# Antibody mutations against an EthD domain-containing protein

The target is an EthD domain-containing protein from Bacillales.

Target sequence: MAKLIVIYEKPKDVEGFEKHYFGIHMPLARKFPKLTGASALRVVSAQNTDREPYLVVEAEFGSADDLRAALASAEGQAVTEDVANLIPFLHRPPVILIAE

Starting antibody Fv, numbered sequentially along each chain: VH: QVQLVQSGAEVKKPGSSVKVSCKASGGVYQYQTTSWVRQAPGQGLEWMGWIMPVFGITNYAQKFQGRVIITADESSNTAYMELNSLKSEDTAVYYCAKSSFPDYDEDFKQLSYYFDIWGQGTMVTVSS VL: DIVLTQTPLSLPVSLGDQASISCRSSQSLVDGNGGNFVHWYLQKPGQSPKLLIYKTSQRFSGVPDRFSGSGSGTDFTLKISRVEAEDLGVYFCSQSIFGKPVTFGAGTKLELK

All structures and binding outcomes described here come from computation, and none has been measured.

## Heavy-chain M52V, Y104K and F108Y

Heavy-chain M52, in CDR-H2, lies against target Q77 and T80. In CDR-H3, Y104 touches target I24 and L28 and hydrogen-bonds to D82, while F108 covers I24, P27 and L28. With M52V, Y104K and F108Y, the binder is predicted to underperform the working design, which is still the starting antibody. No reliable pose emerges. A shorter reach at 52 or a charge beside the target's aliphatic residues could be responsible, but the mutations cannot be judged separately.

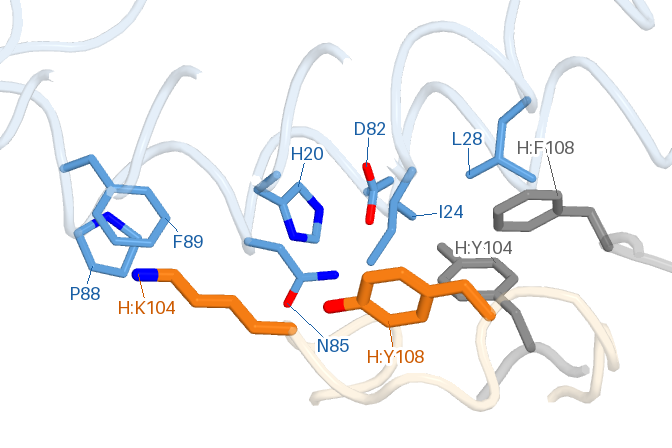
Heavy-chain F108Y and Y104K overlaid on the earlier pose near target I24, L28 and D82, with old side chains gray, new ones orange and target residues blue. In every panel, a dashed line is a polar contact in that particular model; the text goes by what most predictions agree on, which may be fewer bonds.

## Heavy-chain F55T, Y104D and D107E

Heavy-chain F55, in CDR-H2, sits among target L4, L71, T80, I96 and I98. Y104 again gives way, as does D107, which has a backbone hydrogen bond with target K31. The modelled interaction of the F55T, Y104D and D107E variant loses strength against the working design, and its placement is uncertain. Threonine may fill the hydrophobic site poorly, and aspartate at 104 may repel target D82, though neither effect is isolated.

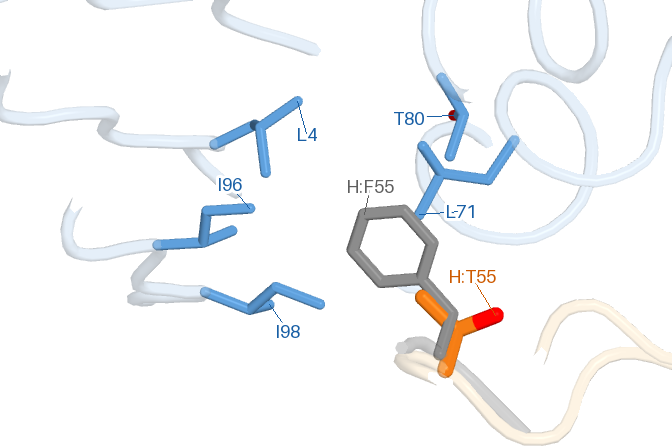
Heavy-chain F55T overlaid on the earlier pose among target L4, L71, T80, I96 and I98.

## Heavy-chain Y31Q, W50F and F108V

Heavy-chain Y31, in CDR-H1, rests on target V83, I87 and P93. W50, in CDR-H2, meets target Q77, and F108 covers the patch around I24. If the binder undergoes Y31Q, W50F and F108V, its complex is expected to form less readily. The new contacts cannot be resolved. All three mutations reduce aromatic surface, but which of them matters remains open.

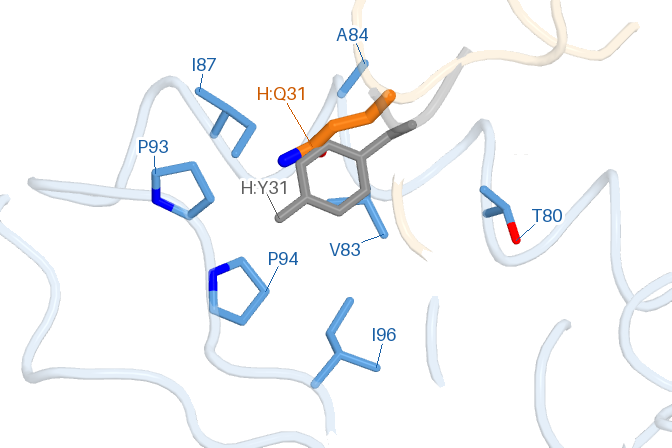
Heavy-chain Y31Q beside target V83, I87 and P93.

## Heavy-chain M52D and G56Q with light-chain G99V

Heavy-chain M52 contacts target Q77 and T80, and its CDR-H2 neighbour G56 grazes R68. Light-chain G99, in CDR-L3, just reaches target A74. The prediction counts M52D, G56Q and G99V together as a loss for binding, with no dependable pose. Burying a carboxylate could be costly, as could replacing glycines that allow tight loop turns.

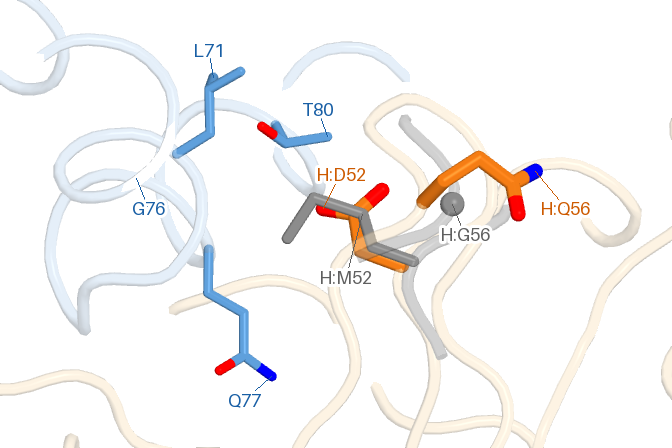
Heavy-chain M52D and G56Q overlaid on the earlier pose near target L71, Q77 and T80.

## Heavy-chain S100P

Heavy-chain S100, in CDR-H3, makes only marginal contact with target E81. With S100P, predicted binding deteriorates, and the model finds no settled arrangement. So small a contact hardly explains the loss. Proline removes a backbone hydrogen-bond donor and restricts the chain, which may distort the loop.

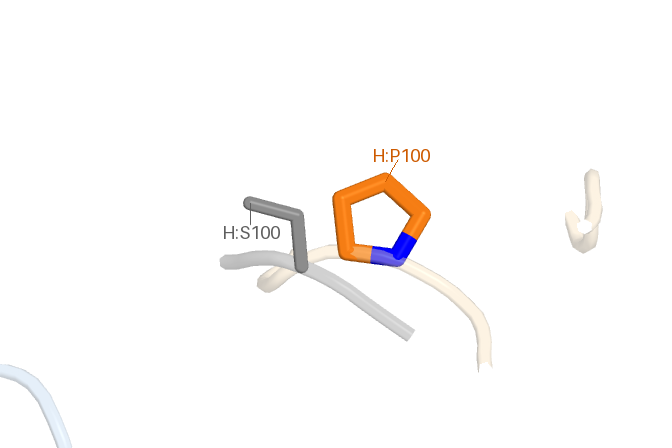
Heavy-chain S100P, with no target residue close enough to be drawn.

## Heavy-chain I57G

Heavy-chain I57, in CDR-H2, leans on L71 and A72 of a target helix. In the I57G variant, the computed association is weaker than in the working design, and the pose is unresolved. Glycine probably leaves this nonpolar surface uncovered and may also loosen the loop.

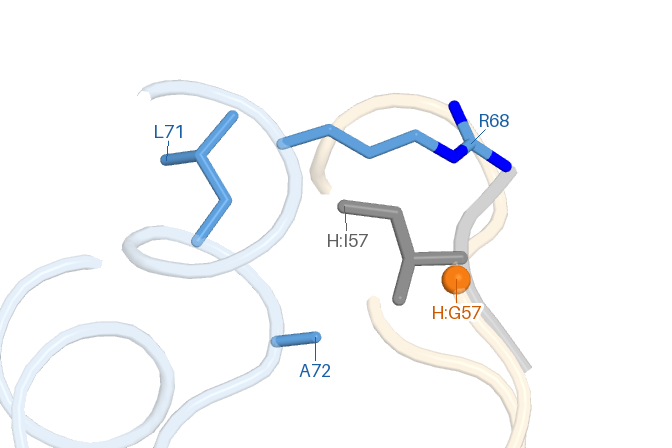
Heavy-chain I57G overlaid on the earlier pose beside target R68, L71 and A72.

## Heavy-chain Y31L

The ring of heavy-chain Y31 spans target V83, I87 and P93. With Y31L, the binder is predicted to perform much like the working design. Leucine keeps V83 and I87 but loses P93. Elsewhere, heavy-chain P102 gains contact with target E81, while M52 and F55 lose T80. An aliphatic side chain apparently provides enough hydrophobic cover here, but it brings no advantage and tyrosine stays.

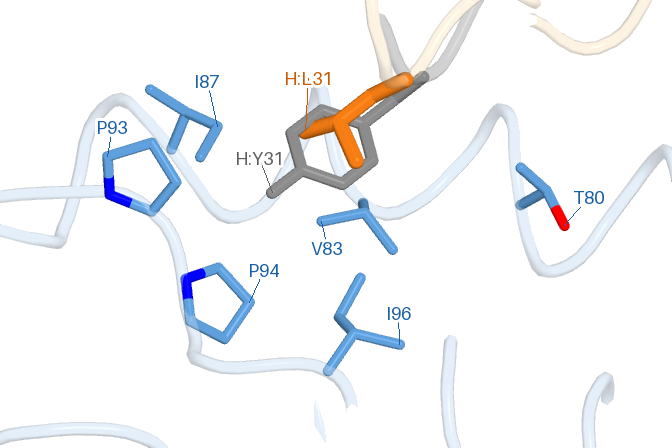
Heavy-chain Y31L near target V83, I87 and P93.

## Heavy-chain Y31E

Y31E places an acid where heavy-chain Y31 meets target V83, I87 and P93. The variant's predicted interaction loses strength against the working design, and no trustworthy pose is found. Since leucine is tolerated, the likely difficulty is the cost of stripping water from a charge against a nonpolar surface.

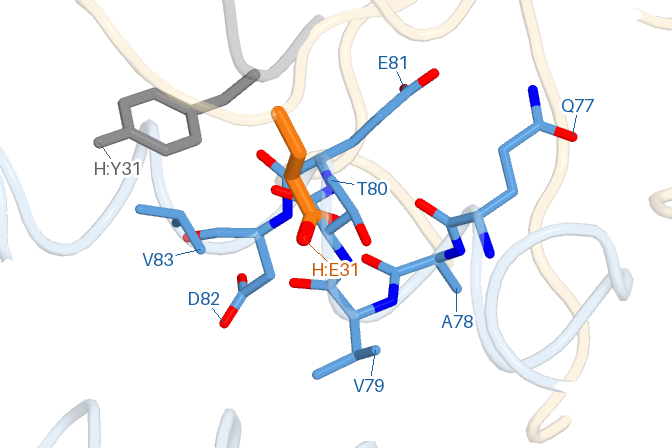
Heavy-chain Y31E overlaid on the earlier pose beside target residues Q77 to V83.

## Heavy-chain I57Y

I57Y enlarges the heavy-chain side chain that contacts target L71 and A72. The complex is expected to form less readily, and its geometry is left uncertain. With both glycine and tyrosine faring worse, this site seems to prefer a nonpolar side chain of intermediate size.

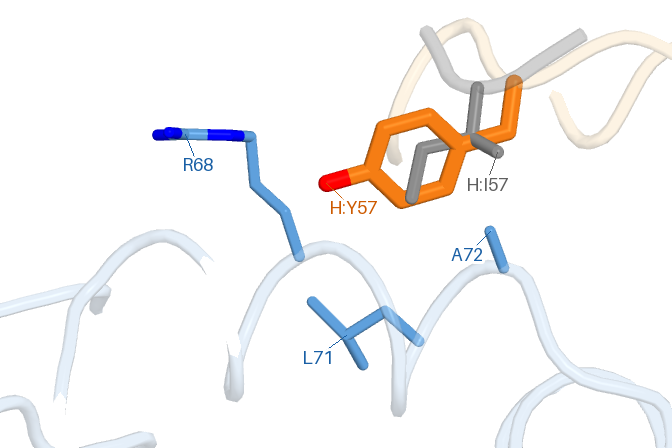
Heavy-chain I57Y beside target R68, L71 and A72.

## Light-chain K100G

Light-chain K100, in CDR-L3, has no persistent contact with the target. The prediction makes K100G a winner for binding, and this variant becomes the working design. Glycine makes no persistent contact either, so direct interactions do not explain the gain. Removing the charge or freeing the backbone may help the neighbouring light-chain F98 and G99 settle against the target.

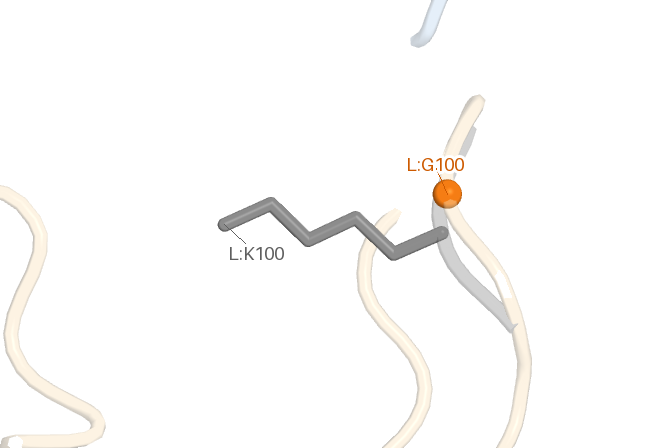
Light-chain K100G, with no target residue near enough to be shown.

## Heavy-chain V54P

Heavy-chain V54, in CDR-H2, brushes target T80 and I96. When V54P is added to the K100G design, predicted binding deteriorates sharply and no credible pose remains. The loss seems too large for such light contacts. Proline may instead reshape the turn that delivers heavy-chain F55 to its hydrophobic site.

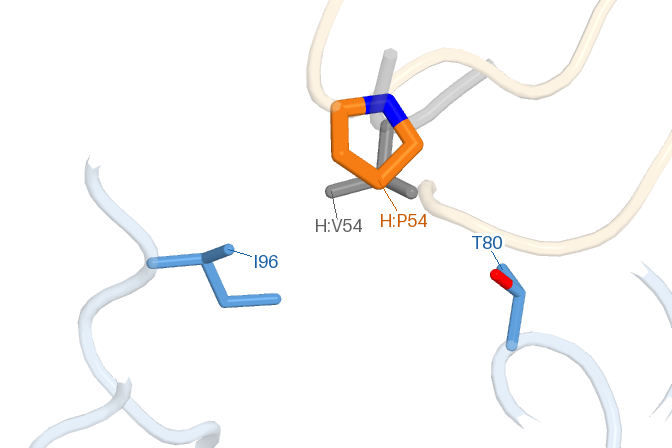
Heavy-chain V54P near target T80 and I96.

## Heavy-chain F101Y and Y113E with light-chain F98Y

In CDR-H3 of the working design, heavy-chain F101 lies along target A78, E81 and N85, and Y113 skims Q77. Light-chain F98, in CDR-L3, covers target A74, Q77 and A78. With F101Y, Y113E and F98Y, the modelled association is far weaker than in the working design, and the antibody cannot be placed with confidence. The added hydroxyls may crowd the helix, or the new acid may be repelled by target E81 and D82.

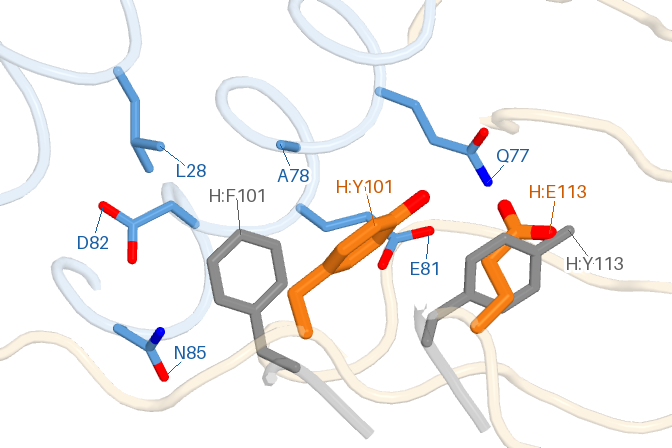
Heavy-chain F101Y and Y113E overlaid on the earlier pose near target Q77, A78, E81 and N85.

## Heavy-chain F101Y and Y104N with light-chain F98L

Heavy-chain F101 and light-chain F98 contact the same target helix, while heavy-chain Y104 touches I24 and L28 and now hydrogen-bonds to the backbone of A78. Carrying F101Y, Y104N and F98L, the binder is predicted to underperform the working design by a wide margin, without a defined pose. F101Y is shared with the preceding design, but both also replace light-chain F98, so the cause remains ambiguous.

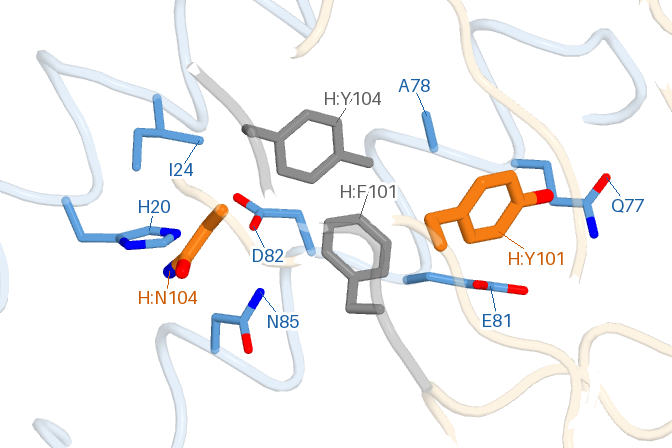
Heavy-chain F101Y and Y104N overlaid on the earlier pose near target I24, A78, E81 and N85.

## Light-chain G99M

In the working design, light-chain G99 forms a backbone hydrogen bond with target Q77. The computed interaction of the G99M variant loses a great deal of strength, and its contacts cannot be assigned. This close approach may leave no room for a side chain, or may need a backbone conformation that favors glycine.

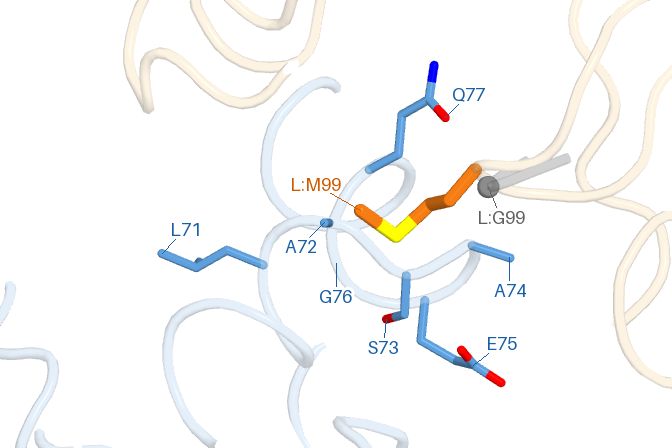
Light-chain G99M overlaid on the earlier pose beside target residues L71 to Q77.

## Heavy-chain M52Y and F55Y with light-chain F98V

Heavy-chain M52 meets target Q77 and T80, and F55 occupies the site lined by L4, L71, T80, I96 and I98. Light-chain F98 rests on target A74, Q77 and A78. After M52Y, F55Y and F98V, the complex is expected to form much less readily, and no convincing pose appears. Crowding at 52, a buried hydroxyl at 55 and lost surface at 98 are all plausible contributors.

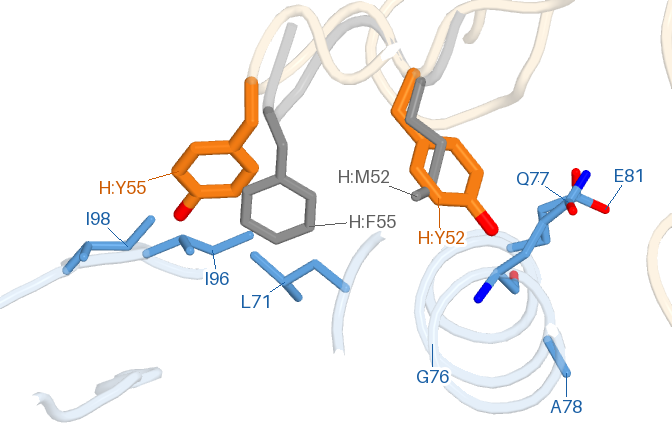
Heavy-chain F55Y and M52Y overlaid on the earlier pose near target L71, Q77, I96 and I98.

## Heavy-chain V28Y and F108V with light-chain N33D

Heavy-chain V28, in CDR-H1, touches target A84 and I87. F108 covers target I24, P27 and L28 and has a backbone hydrogen bond with K31. Light-chain N33, in CDR-L1, has no lasting target contact. The prediction counts V28Y, F108V and N33D together as a large win for binding, and all three join K100G in the working design.

Heavy-chain Y28 keeps target I87 and trades A84 for P93, while neither heavy-chain V108 nor light-chain D33 holds a stable contact. Elsewhere in the heavy chain, Y31 gains target I96, Q32 gains A84 and F101 gains P88, whereas Y104 loses L28. The interface thus appears to shift toward the nonpolar surface around I87 and P93, which would suit a broad ring at 28. No single mutation can be credited, although the contacts of F108 are evidently dispensable in this combination.

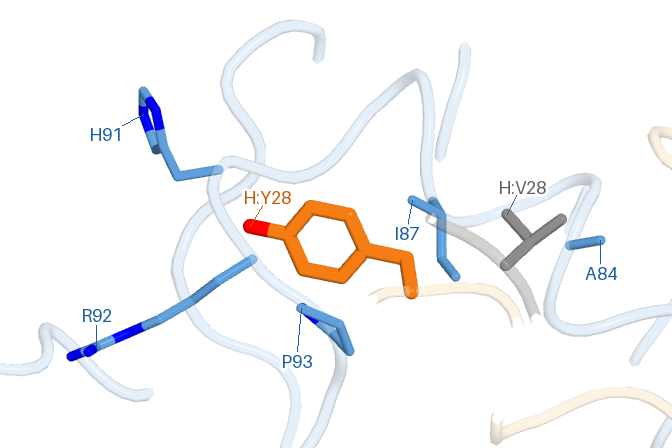
Heavy-chain V28Y near target A84, I87 and P93.

## Light-chain G99D

Light-chain G99 retains its backbone hydrogen bond with target Q77 in the new working design. With G99D, predicted binding deteriorates. Aspartate makes no consistent target contact, and the pose shifts. In the heavy chain, Y28 gains target A84, Y31 gains T80 and W50 gains A72, but Y31 loses P93 and I96, and Q32 loses A84. As with methionine, a side chain here seems to disturb the close approach to Q77, so glycine is kept.

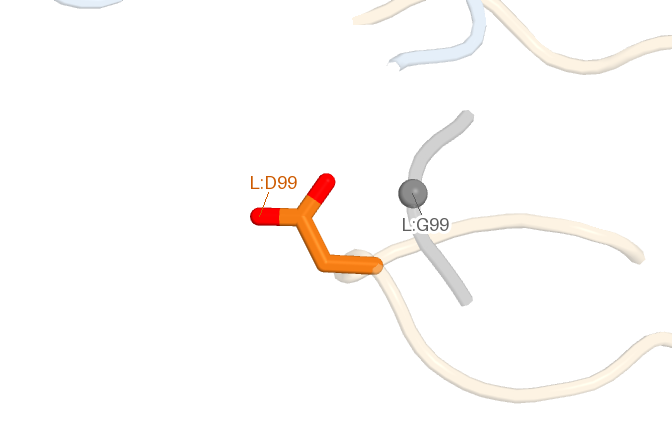
Light-chain G99D with the old binder overlaid on the new pose and no target residue close enough to be drawn.

## The resulting design and the target's preferences

The best design carries heavy-chain V28Y and F108V with light-chain N33D and K100G. It is predicted to bind far better than the starting antibody, with moderate confidence in the modelled interface.

Final sequence: VH: QVQLVQSGAEVKKPGSSVKVSCKASGGYYQYQTTSWVRQAPGQGLEWMGWIMPVFGITNYAQKFQGRVIITADESSNTAYMELNSLKSEDTAVYYCAKSSFPDYDEDVKQLSYYFDIWGQGTMVTVSS VL: DIVLTQTPLSLPVSLGDQASISCRSSQSLVDGDGGNFVHWYLQKPGQSPKLLIYKTSQRFSGVPDRFSGSGSGTDFTLKISRVEAEDLGVYFCSQSIFGGPVTFGAGTKLELK

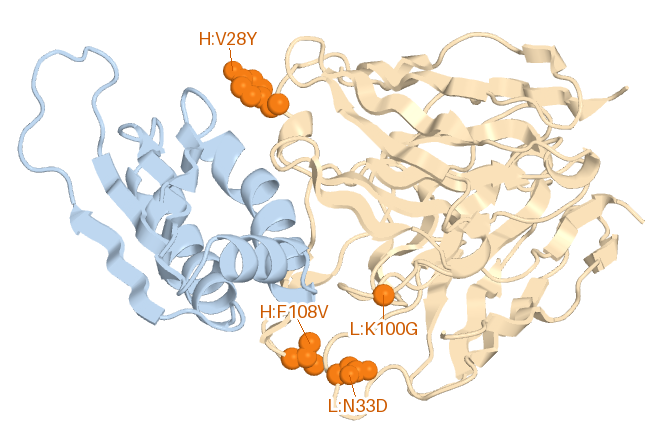
The whole final complex, with the target pale blue, the binder pale orange and side chains that differ from the start as orange spheres.

The predictions favor hydrophobic cover of two adjoining target surfaces. Around L4, L71, A72, I96 and I98, this comes from heavy-chain F55 and a medium-sized aliphatic residue at 57. Around V83, I87 and P93, it comes from heavy-chain Y28 and Y31. Leucine is an acceptable substitute at 31 in the starting antibody, whereas glutamate is not.

The helical stretch from target A74 to P88 calls for both packing and hydrogen bonds. Heavy-chain W50, M52, F101 and L111 and light-chain F98 supply mostly nonpolar surface. Heavy-chain T33 hydrogen-bonds to target E81 and the P102 backbone interaction involves N85, while heavy-chain Y113 and the backbone of light-chain G99 engage Q77. At the edge, heavy-chain Y104 keeps contact with target I24, but position 108 need not be aromatic. The cases for heavy-chain Y28, W50, M52, F55, F101 and Y104 and light-chain F98 rest on contacts and combined mutations, so they are provisional.

The predictions also favor glycine at light-chain 99 and 100. They argue against proline at heavy-chain 54 or 100, glycine or tyrosine at heavy-chain 57, and charge placed against the target's nonpolar patches.